Biochemist: What surface does this minibinder cover on its target, a DUF1311 domain-containing protein from Duganella?

The target sequence is: MLAGLCAMQLGLAVAAESPALTDADRSAVKLGIRRDFLTAVSGACGRKFPEHASTYDSAVQAWRKTNEVRLKQADVLMVSRTSSDDARVMGPLLEEEKRTLQDWQTNKLGISQQKAPSMADCDKLYASLATLP

The 94-residue binder starts as: GLSLAEEVKEILRAILDILFEDEADEDDEDVLEEFLEEVEEAEDEDEFKDVMEEFLDFIKEALGFDLDDVYYAMMNSDSPGADYFLLFFARYLR

Here is the predicted structure of the unmutated complex.
């Protein structure tokens, strides 16, 4: 009973942890990471193989349109975070999505992991977006 | 974990290591060291972003790689610096 005042003082040292993400929030953030990958790769592929650039871009835009509601949710979640929250929350989600994309490319599409994609890799990847898990 | 400054340093090292592979010469390493010093002098997120953008300009001049090419390479690498780049990209470069 004399400890009541000490408990009030300790209450001011509230830990600054982000709220736990729901499963839907986690899925939306990983979808945002997927968008970054698909967008970057379409740019890289399109600059290297300009005669195919519109095909890659059209595939990305169609995919983004299909997912636009969840991607807007991802944007909100990703903008509101601090640097320490990024390491604790975003890092594991990035690692999960990176593994998914690597596995999809290698095991589903038969694409070797390389520093730069070939035209065959680019064409297959953007023809196959419907097969993303 | 690491401070933003230490993460950015790891990013710069990873970019050089992954993209130059065995072809980085002593001049390339000297450029890296100059950028690492700039990271140490940076005082806020905007300055870290500026250093990163200047380094990416060096990469483009040296190898012809744009940001999208760097992103692809980092996504296909398993080094910690590559992962730091992808987080930095998502927050500051997208």
């Amino acid at each position: 009973m004399l400890a009541g005042l000490c408990a009030m003082q300790l209450g001011l040292a509230v830990a600054a942890e982000s709220p736990a993400l729901t499963d839907a929030d986690r899925s939306a953030v990983k979808l945002g990471i997927r968008r970054d990958f698909l967008t970057a790769v379409s740019g890289a592929c399109g600059r290297k193989f300009p005669e195919h650039a519109s095909t890659y871009d059209s595939a990305v835009q169609a995919w983004r349109k299909t997912n636009e509601v969840r991607l807007k949710q991802a944007d909100v979640l990703m903008v509101s975070r601090t640097s320490s929250d990024d390491a604790r929350v975003m890092g594991p989600l990035l690692e999960e999505e990176k593994r998914t994309l690597q596995d999809w490319q290698t095991n589903k599409l038969g694409i070797s992991q390389q520093k730069a994609p070939s035209m065959a890799d680019c064409d297959k990847l953007y023809a196959s977006l419907a097969t993303l898990p | 974990g690491l401070s933003l400054a230490e993460e950015v340093k790891e990013i710069l090292r990873a970019i050089l290591d992954i993209l130059f592979e065995d072809e980085a010469d002593e001049d390339d390493e000297d450029v890296l060291e100059e950028f690492l010093e700039e990271v140490e002098e940076a005082e806020d997120e905007d300055e870290f972003k500026d250093v990163m953008e200047e380094f990416l300009d060096f990469i483009k001049e040296a190898l012809g790689f744009d940001l999208d090419d760097v992103y692809y390479a980092m996504m296909n690498s398993d080094s910690p610096g590559a992962d730091y780049f992808l987080l930095f990209f998502a927050r500051y470069l997208r």

Structural biologist: A mostly helical surface, where nonpolar target residues such as Phe37, Val41 and Leu94 lie among charged ones, including Asp36, Arg47, Asp86, Lys98 and Lys115. The structures and binding effects are all predictions, so experiments might show something different.

Biochemist: What does the binder mutant Gly1His/Glu7Gln do?

Structural biologist: Neither Gly1 at the tip nor Glu7 in helix 1 has a steady target contact. The mutant ranks better and becomes the parent sequence. His1 brushes target Ala87 and Arg88, while Gln7 finds no lasting partner; neither swap can be credited separately.

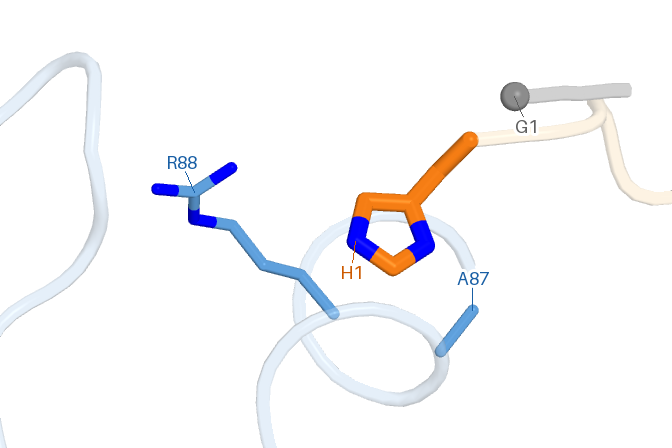
Gly1His near target Ala87 and Arg88, with the old residue gray, the new one orange and the target's residues blue. Only one of the repeated predictions is pictured each time, with dashes for its possible hydrogen bonds; a bond that most other predictions lack is treated as absent in the text.

Biochemist: And Leu4Glu, in helix 1?

Structural biologist: Leu4 makes no consistent contact with the target, and predicted affinity hardly moves. Glutamate makes none either, which probably explains the tolerance. The parent sequence stays.

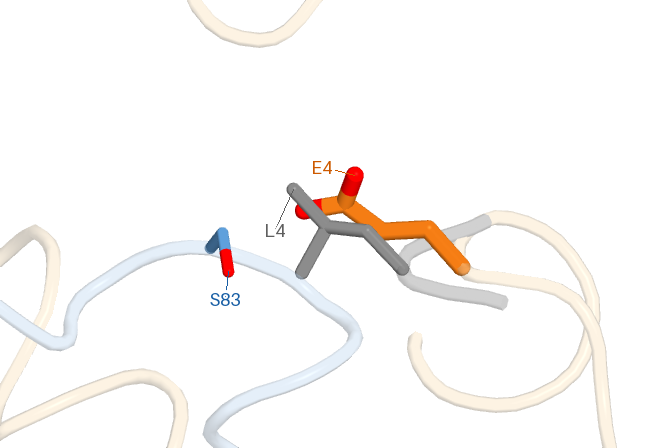
Leu4Glu, shown with target Ser83.

Biochemist: What about Arg94Leu, at the binder's C-terminus?

Structural biologist: Arg94 rests against target Asp36 and forms a salt bridge with it. This mutant ranks far worse. Leucine only grazes that aspartate, so the missing charge pair is the likely cause.

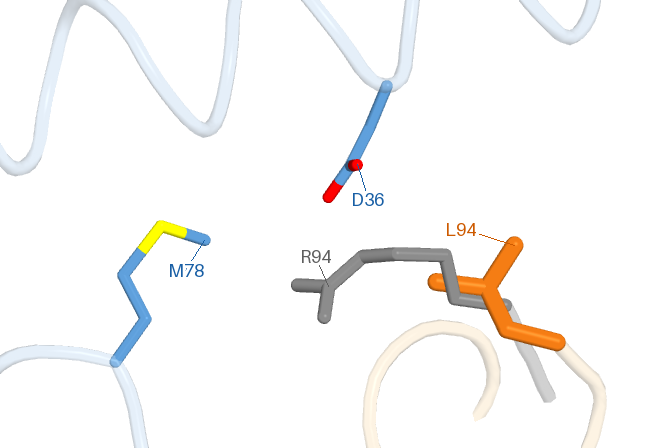
Arg94Leu beside target Asp36 and Met78.

Biochemist: How does Gly64Asp fare?

Structural biologist: Gly64, in the loop before helix 4, has no regular target partner. Predicted affinity is higher, and the swap joins Gly1His/Glu7Gln in the parent sequence. Asp64 makes a salt bridge and a backbone hydrogen bond with target Arg47, whose positive charge plausibly welcomes another acidic neighbor.

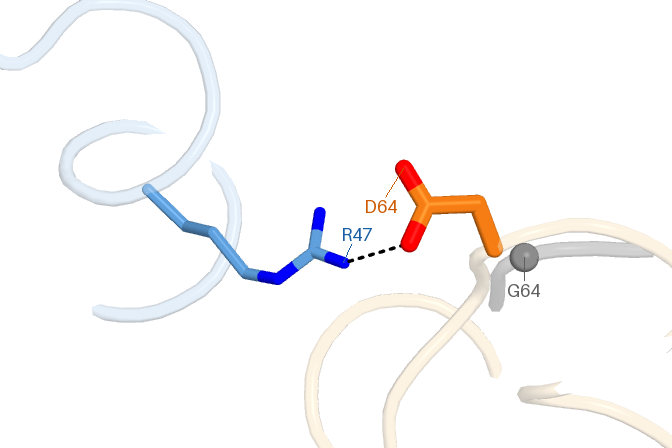
Gly64Asp beside target Arg47.

Biochemist: What happens with Phe89Leu, in helix 5?

Structural biologist: Phe89 lies against target Asp36. The swap is expected to reduce affinity sharply. Leucine loses that contact, and binder Leu19 and Tyr72 lose contacts with target Lys115, suggesting that the ring helps seat the wider interface.

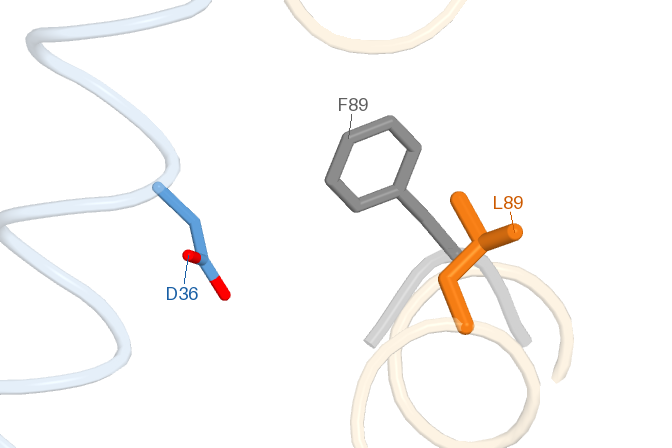
Phe89Leu with target Asp36.

Biochemist: And Phe89Ile?

Structural biologist: It replaces the same ring against target Asp36, and ranks worse, though less severely. Isoleucine also fails to hold the contact, so being hydrophobic is apparently not enough here.

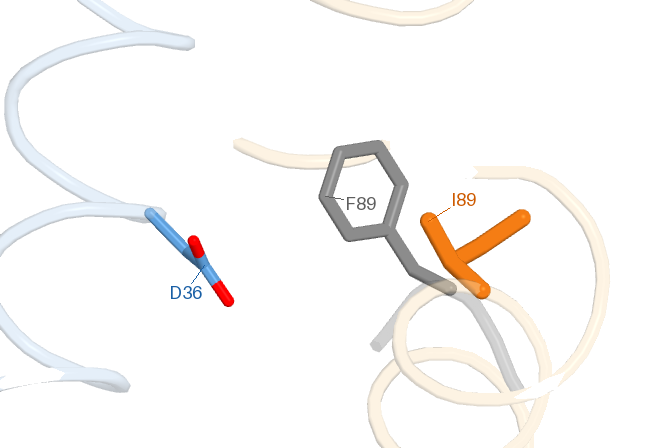
Phe89Ile with target Asp36.

Biochemist: What does Arg91Ile do on that helix?

Structural biologist: Arg91 forms a salt bridge with target Asp86, touches target Ser83 and hydrogen-bonds to the backbone of target Arg81. The ranking is essentially unchanged, and the parent sequence keeps arginine. Isoleucine settles against target Asp86 and Ala87, perhaps making up in packing for the lost polar bonds.

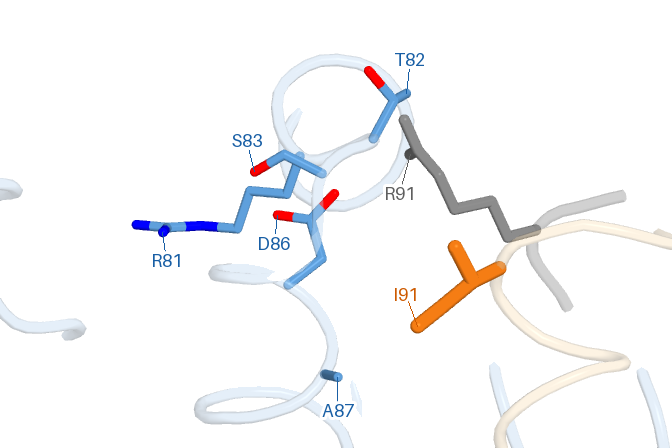
Arg91Ile among target Arg81, Ser83, Asp86 and Ala87.

Biochemist: How about Tyr72Glu, in helix 4?

Structural biologist: Tyr72 nestles against target Val41, Lys115, Ala116 and Pro117. Predicted affinity is much lower. Glutamate keeps only the valine and proline contacts, and binder Leu19 and Glu21 lose their bonds to target Lys115. A smaller, charged side chain probably covers this largely nonpolar patch poorly.

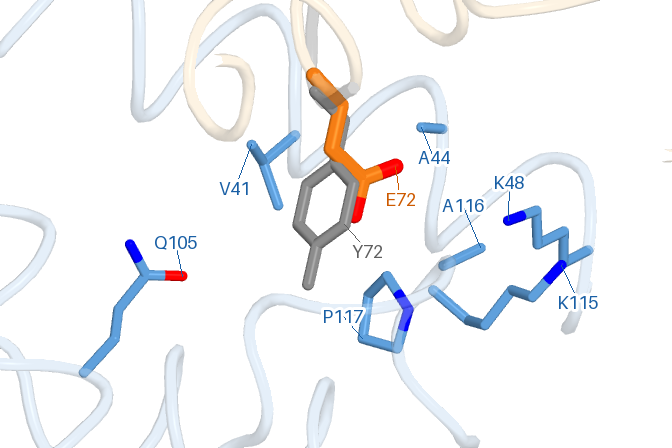
Tyr72Glu among target Val41, Lys115, Ala116 and Pro117.

Biochemist: And the pair Ile18Val/Asp25Thr?

Structural biologist: Ile18 in helix 1 just reaches target Lys115, while loop residue Asp25 has no steady partner. The mutant ranks about level and is not kept. The new residues behave like the old, as might be expected away from the core of the interface.

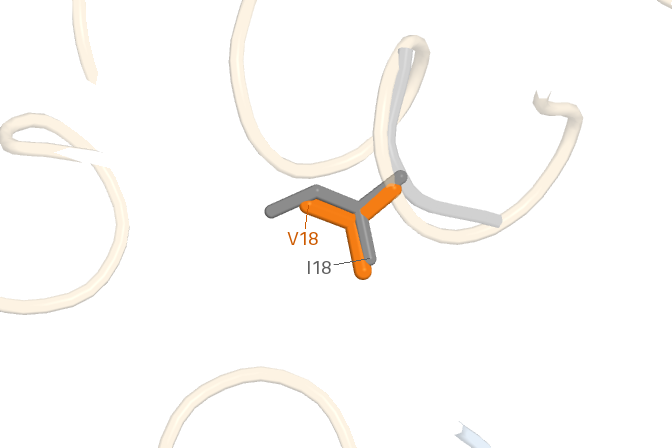
Ile18Val, with no target residue near enough to draw.

Biochemist: What comes of Arg91Glu?

Structural biologist: It replaces the arginine that contacts target Arg81, Ser83 and Asp86, and ranks much worse. Glutamate holds no stable target contact. Since isoleucine is tolerated, repulsion from target Asp86 is a likelier reason than simply losing the salt bridge.

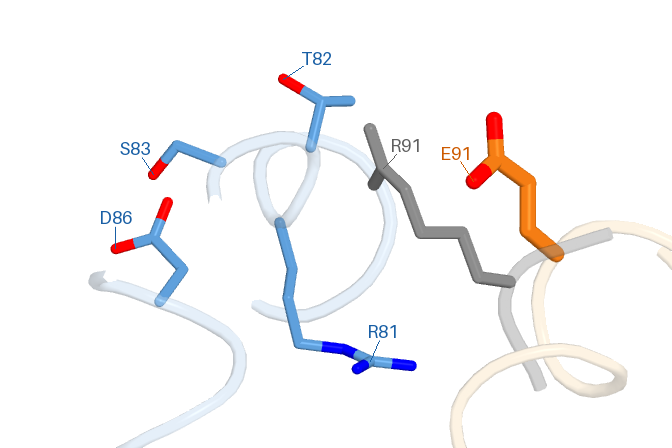
Arg91Glu with target Arg81, Thr82, Ser83 and Asp86.

Biochemist: What about Gln7Leu/Asp83Ile?

Structural biologist: In the current parent sequence, Gln7 skims target Ala87, and Asp83 in helix 5 pairs with target Lys98. Together the swaps are expected to reduce affinity greatly. The binder shifts, with Leu7 against target Ser84 and Ile83 against target Leu94. Losing the salt bridge may matter, but the effects cannot be separated.

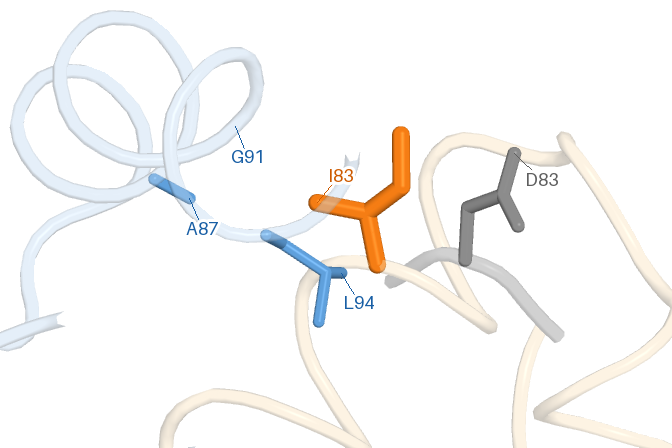
Asp83Ile with target Ala87, Gly91 and Leu94, the old binder overlaid on the new pose.

Biochemist: And Asp68Val, in helix 4?

Structural biologist: Asp68 fits against target Ala40, Gly43 and Ala44. With valine, predicted affinity is far lower. Only the contact with target Ala44 survives, and the binder changes position. A branched, nonpolar side chain may fit badly in this close approach near target Arg47.

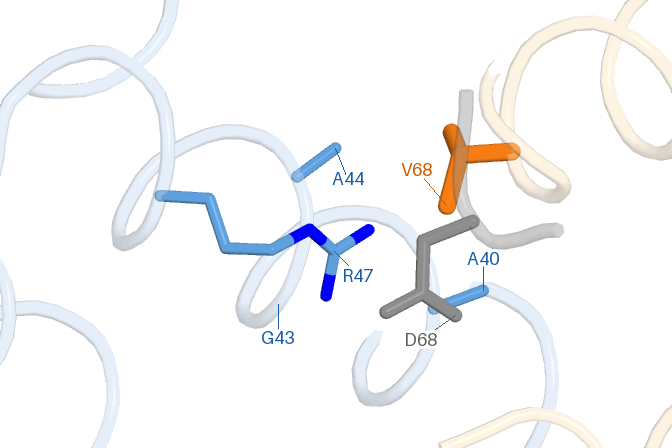
Asp68Val with target Ala40, Gly43, Ala44 and Arg47.

Biochemist: How does Ala73Val/Phe89Leu do?

Structural biologist: Ala73 in helix 4 touches target Lys115, and Phe89 touches target Asp36. The pair ranks far worse. Its placement is too uncertain to describe new contacts. Phe89Leu is already costly alone, so this says little about valine.

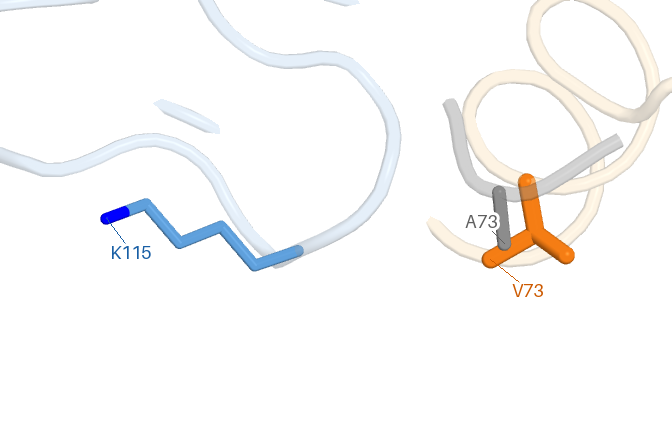
Ala73Val with target Lys115.

Biochemist: What does Leu87Arg bring to helix 5?

Structural biologist: Leu87 leans on target Ala87 and Met90. Predicted affinity is lower. Arginine lies along target Ala87, Gly91 and Leu94 instead, an uncharged stretch that presumably suits leucine better.

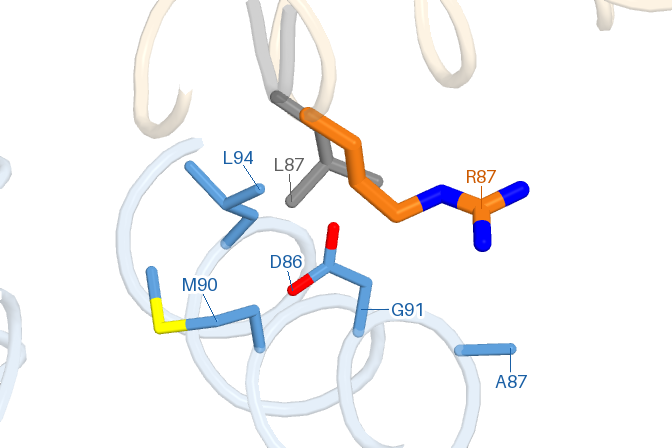
Leu87Arg among target Ala87, Met90, Gly91 and Leu94.

Biochemist: And Arg94Ala?

Structural biologist: Arg94 supplies the salt bridge to target Asp36, and this swap is expected to reduce affinity substantially. Alanine scarcely reaches the aspartate. Alongside the leucine result, that points to a need for positive charge.

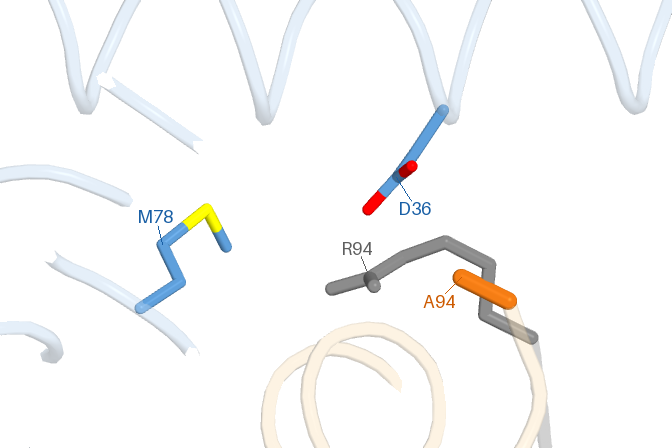
Arg94Ala beside target Asp36 and Met78.

Biochemist: What happens with Ala73Glu/Asp83Ala?

Structural biologist: Ala73 sits against target Lys115, and Asp83 pairs with target Lys98. The mutant ranks much worse. Glu73 finds no steady partner, and Ala83 only brushes target Leu94 and Glu95. Losing either lysine contact could contribute.

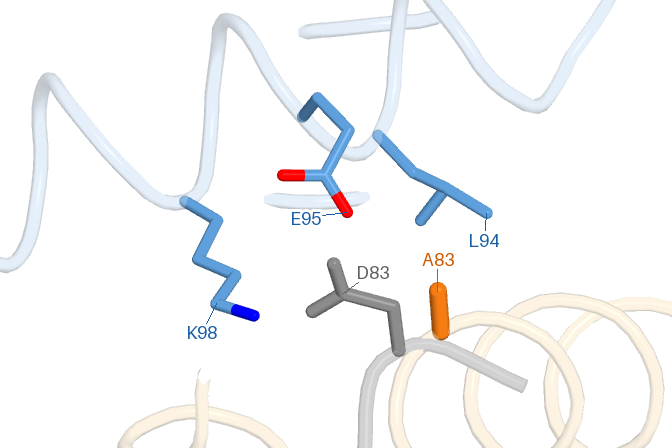
Asp83Ala with target Leu94, Glu95 and Lys98.

Biochemist: How about Asp83Glu/Ala90Val?

Structural biologist: Asp83 has that salt bridge, while Ala90, also in helix 5, lightly touches target Asp36 and Met78. Predicted affinity is about the same, so the parent sequence stands. Glu83 keeps the bridge to target Lys98, and Val90 adds faint contacts with target Met90 and Leu94. Preserving the charge probably helps.

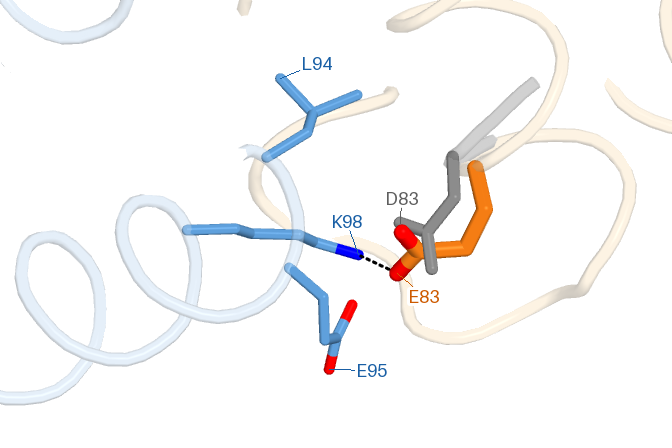
Asp83Glu with target Leu94, Glu95 and Lys98.

Biochemist: And Asp66Asn/Phe89Leu?

Structural biologist: Loop residue Asp66 forms a salt bridge with target Arg47, and Phe89 meets target Asp36. Predicted affinity is far lower. Asn66 still touches the arginine without the charge pairing, and Leu89 loses its contact. Phe89Leu could account for the drop alone, leaving the cost of Asp66Asn unknown.

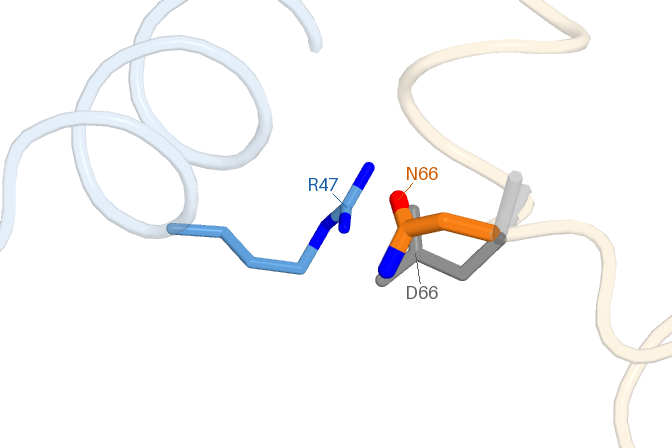
Asp66Asn beside target Arg47.

Biochemist: Which design is best overall?

Structural biologist: Gly1His/Glu7Gln/Gly64Asp, which ranks better than the start and has a confidently predicted interface.

Its sequence is: HLSLAEQVKEILRAILDILFEDEADEDDEDVLEEFLEEVEEAEDEDEFKDVMEEFLDFIKEALDFDLDDVYYAMMNSDSPGADYFLLFFARYLR

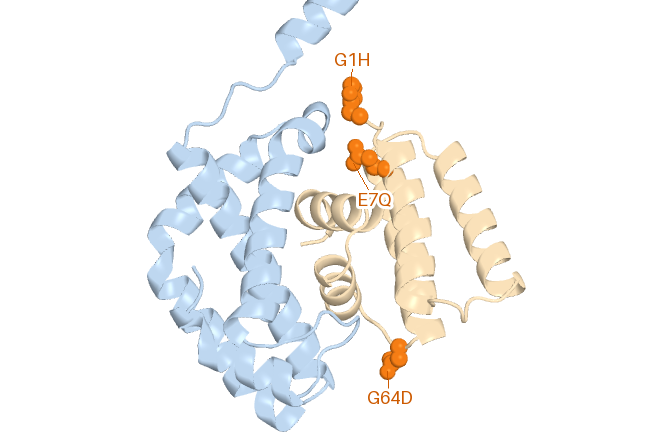
The final complex, with the target pale blue, the binder pale orange and the side chains of Gly1His/Glu7Gln/Gly64Asp as orange spheres.

Biochemist: So what does this target want from a binder?

Structural biologist: The predictions favor close packing by binder helices 4 and 5, supported by matching charges. On the binder, that means aromatic Tyr72 over target Val41 and Pro117, aromatic Phe89 against target Asp36, nonpolar Leu87 by target Met90, and Asp68 against the target helix around Gly43.

For charges, they favor binder Arg94 opposite target Asp36 and binder Asp64 opposite target Arg47. An acid at binder position 83, facing target Lys98, also looks useful, although that evidence comes only from paired swaps. Binder position 91 accepts arginine or isoleucine.

They argue against glutamate at binder positions 72 and 91, arginine at 87, valine at 68, leucine or isoleucine at 89, and removing the charge at 94. Many poorly ranked mutants also lose the bonds from binder Leu19 or Glu21 to target Lys115, so those appear worth preserving.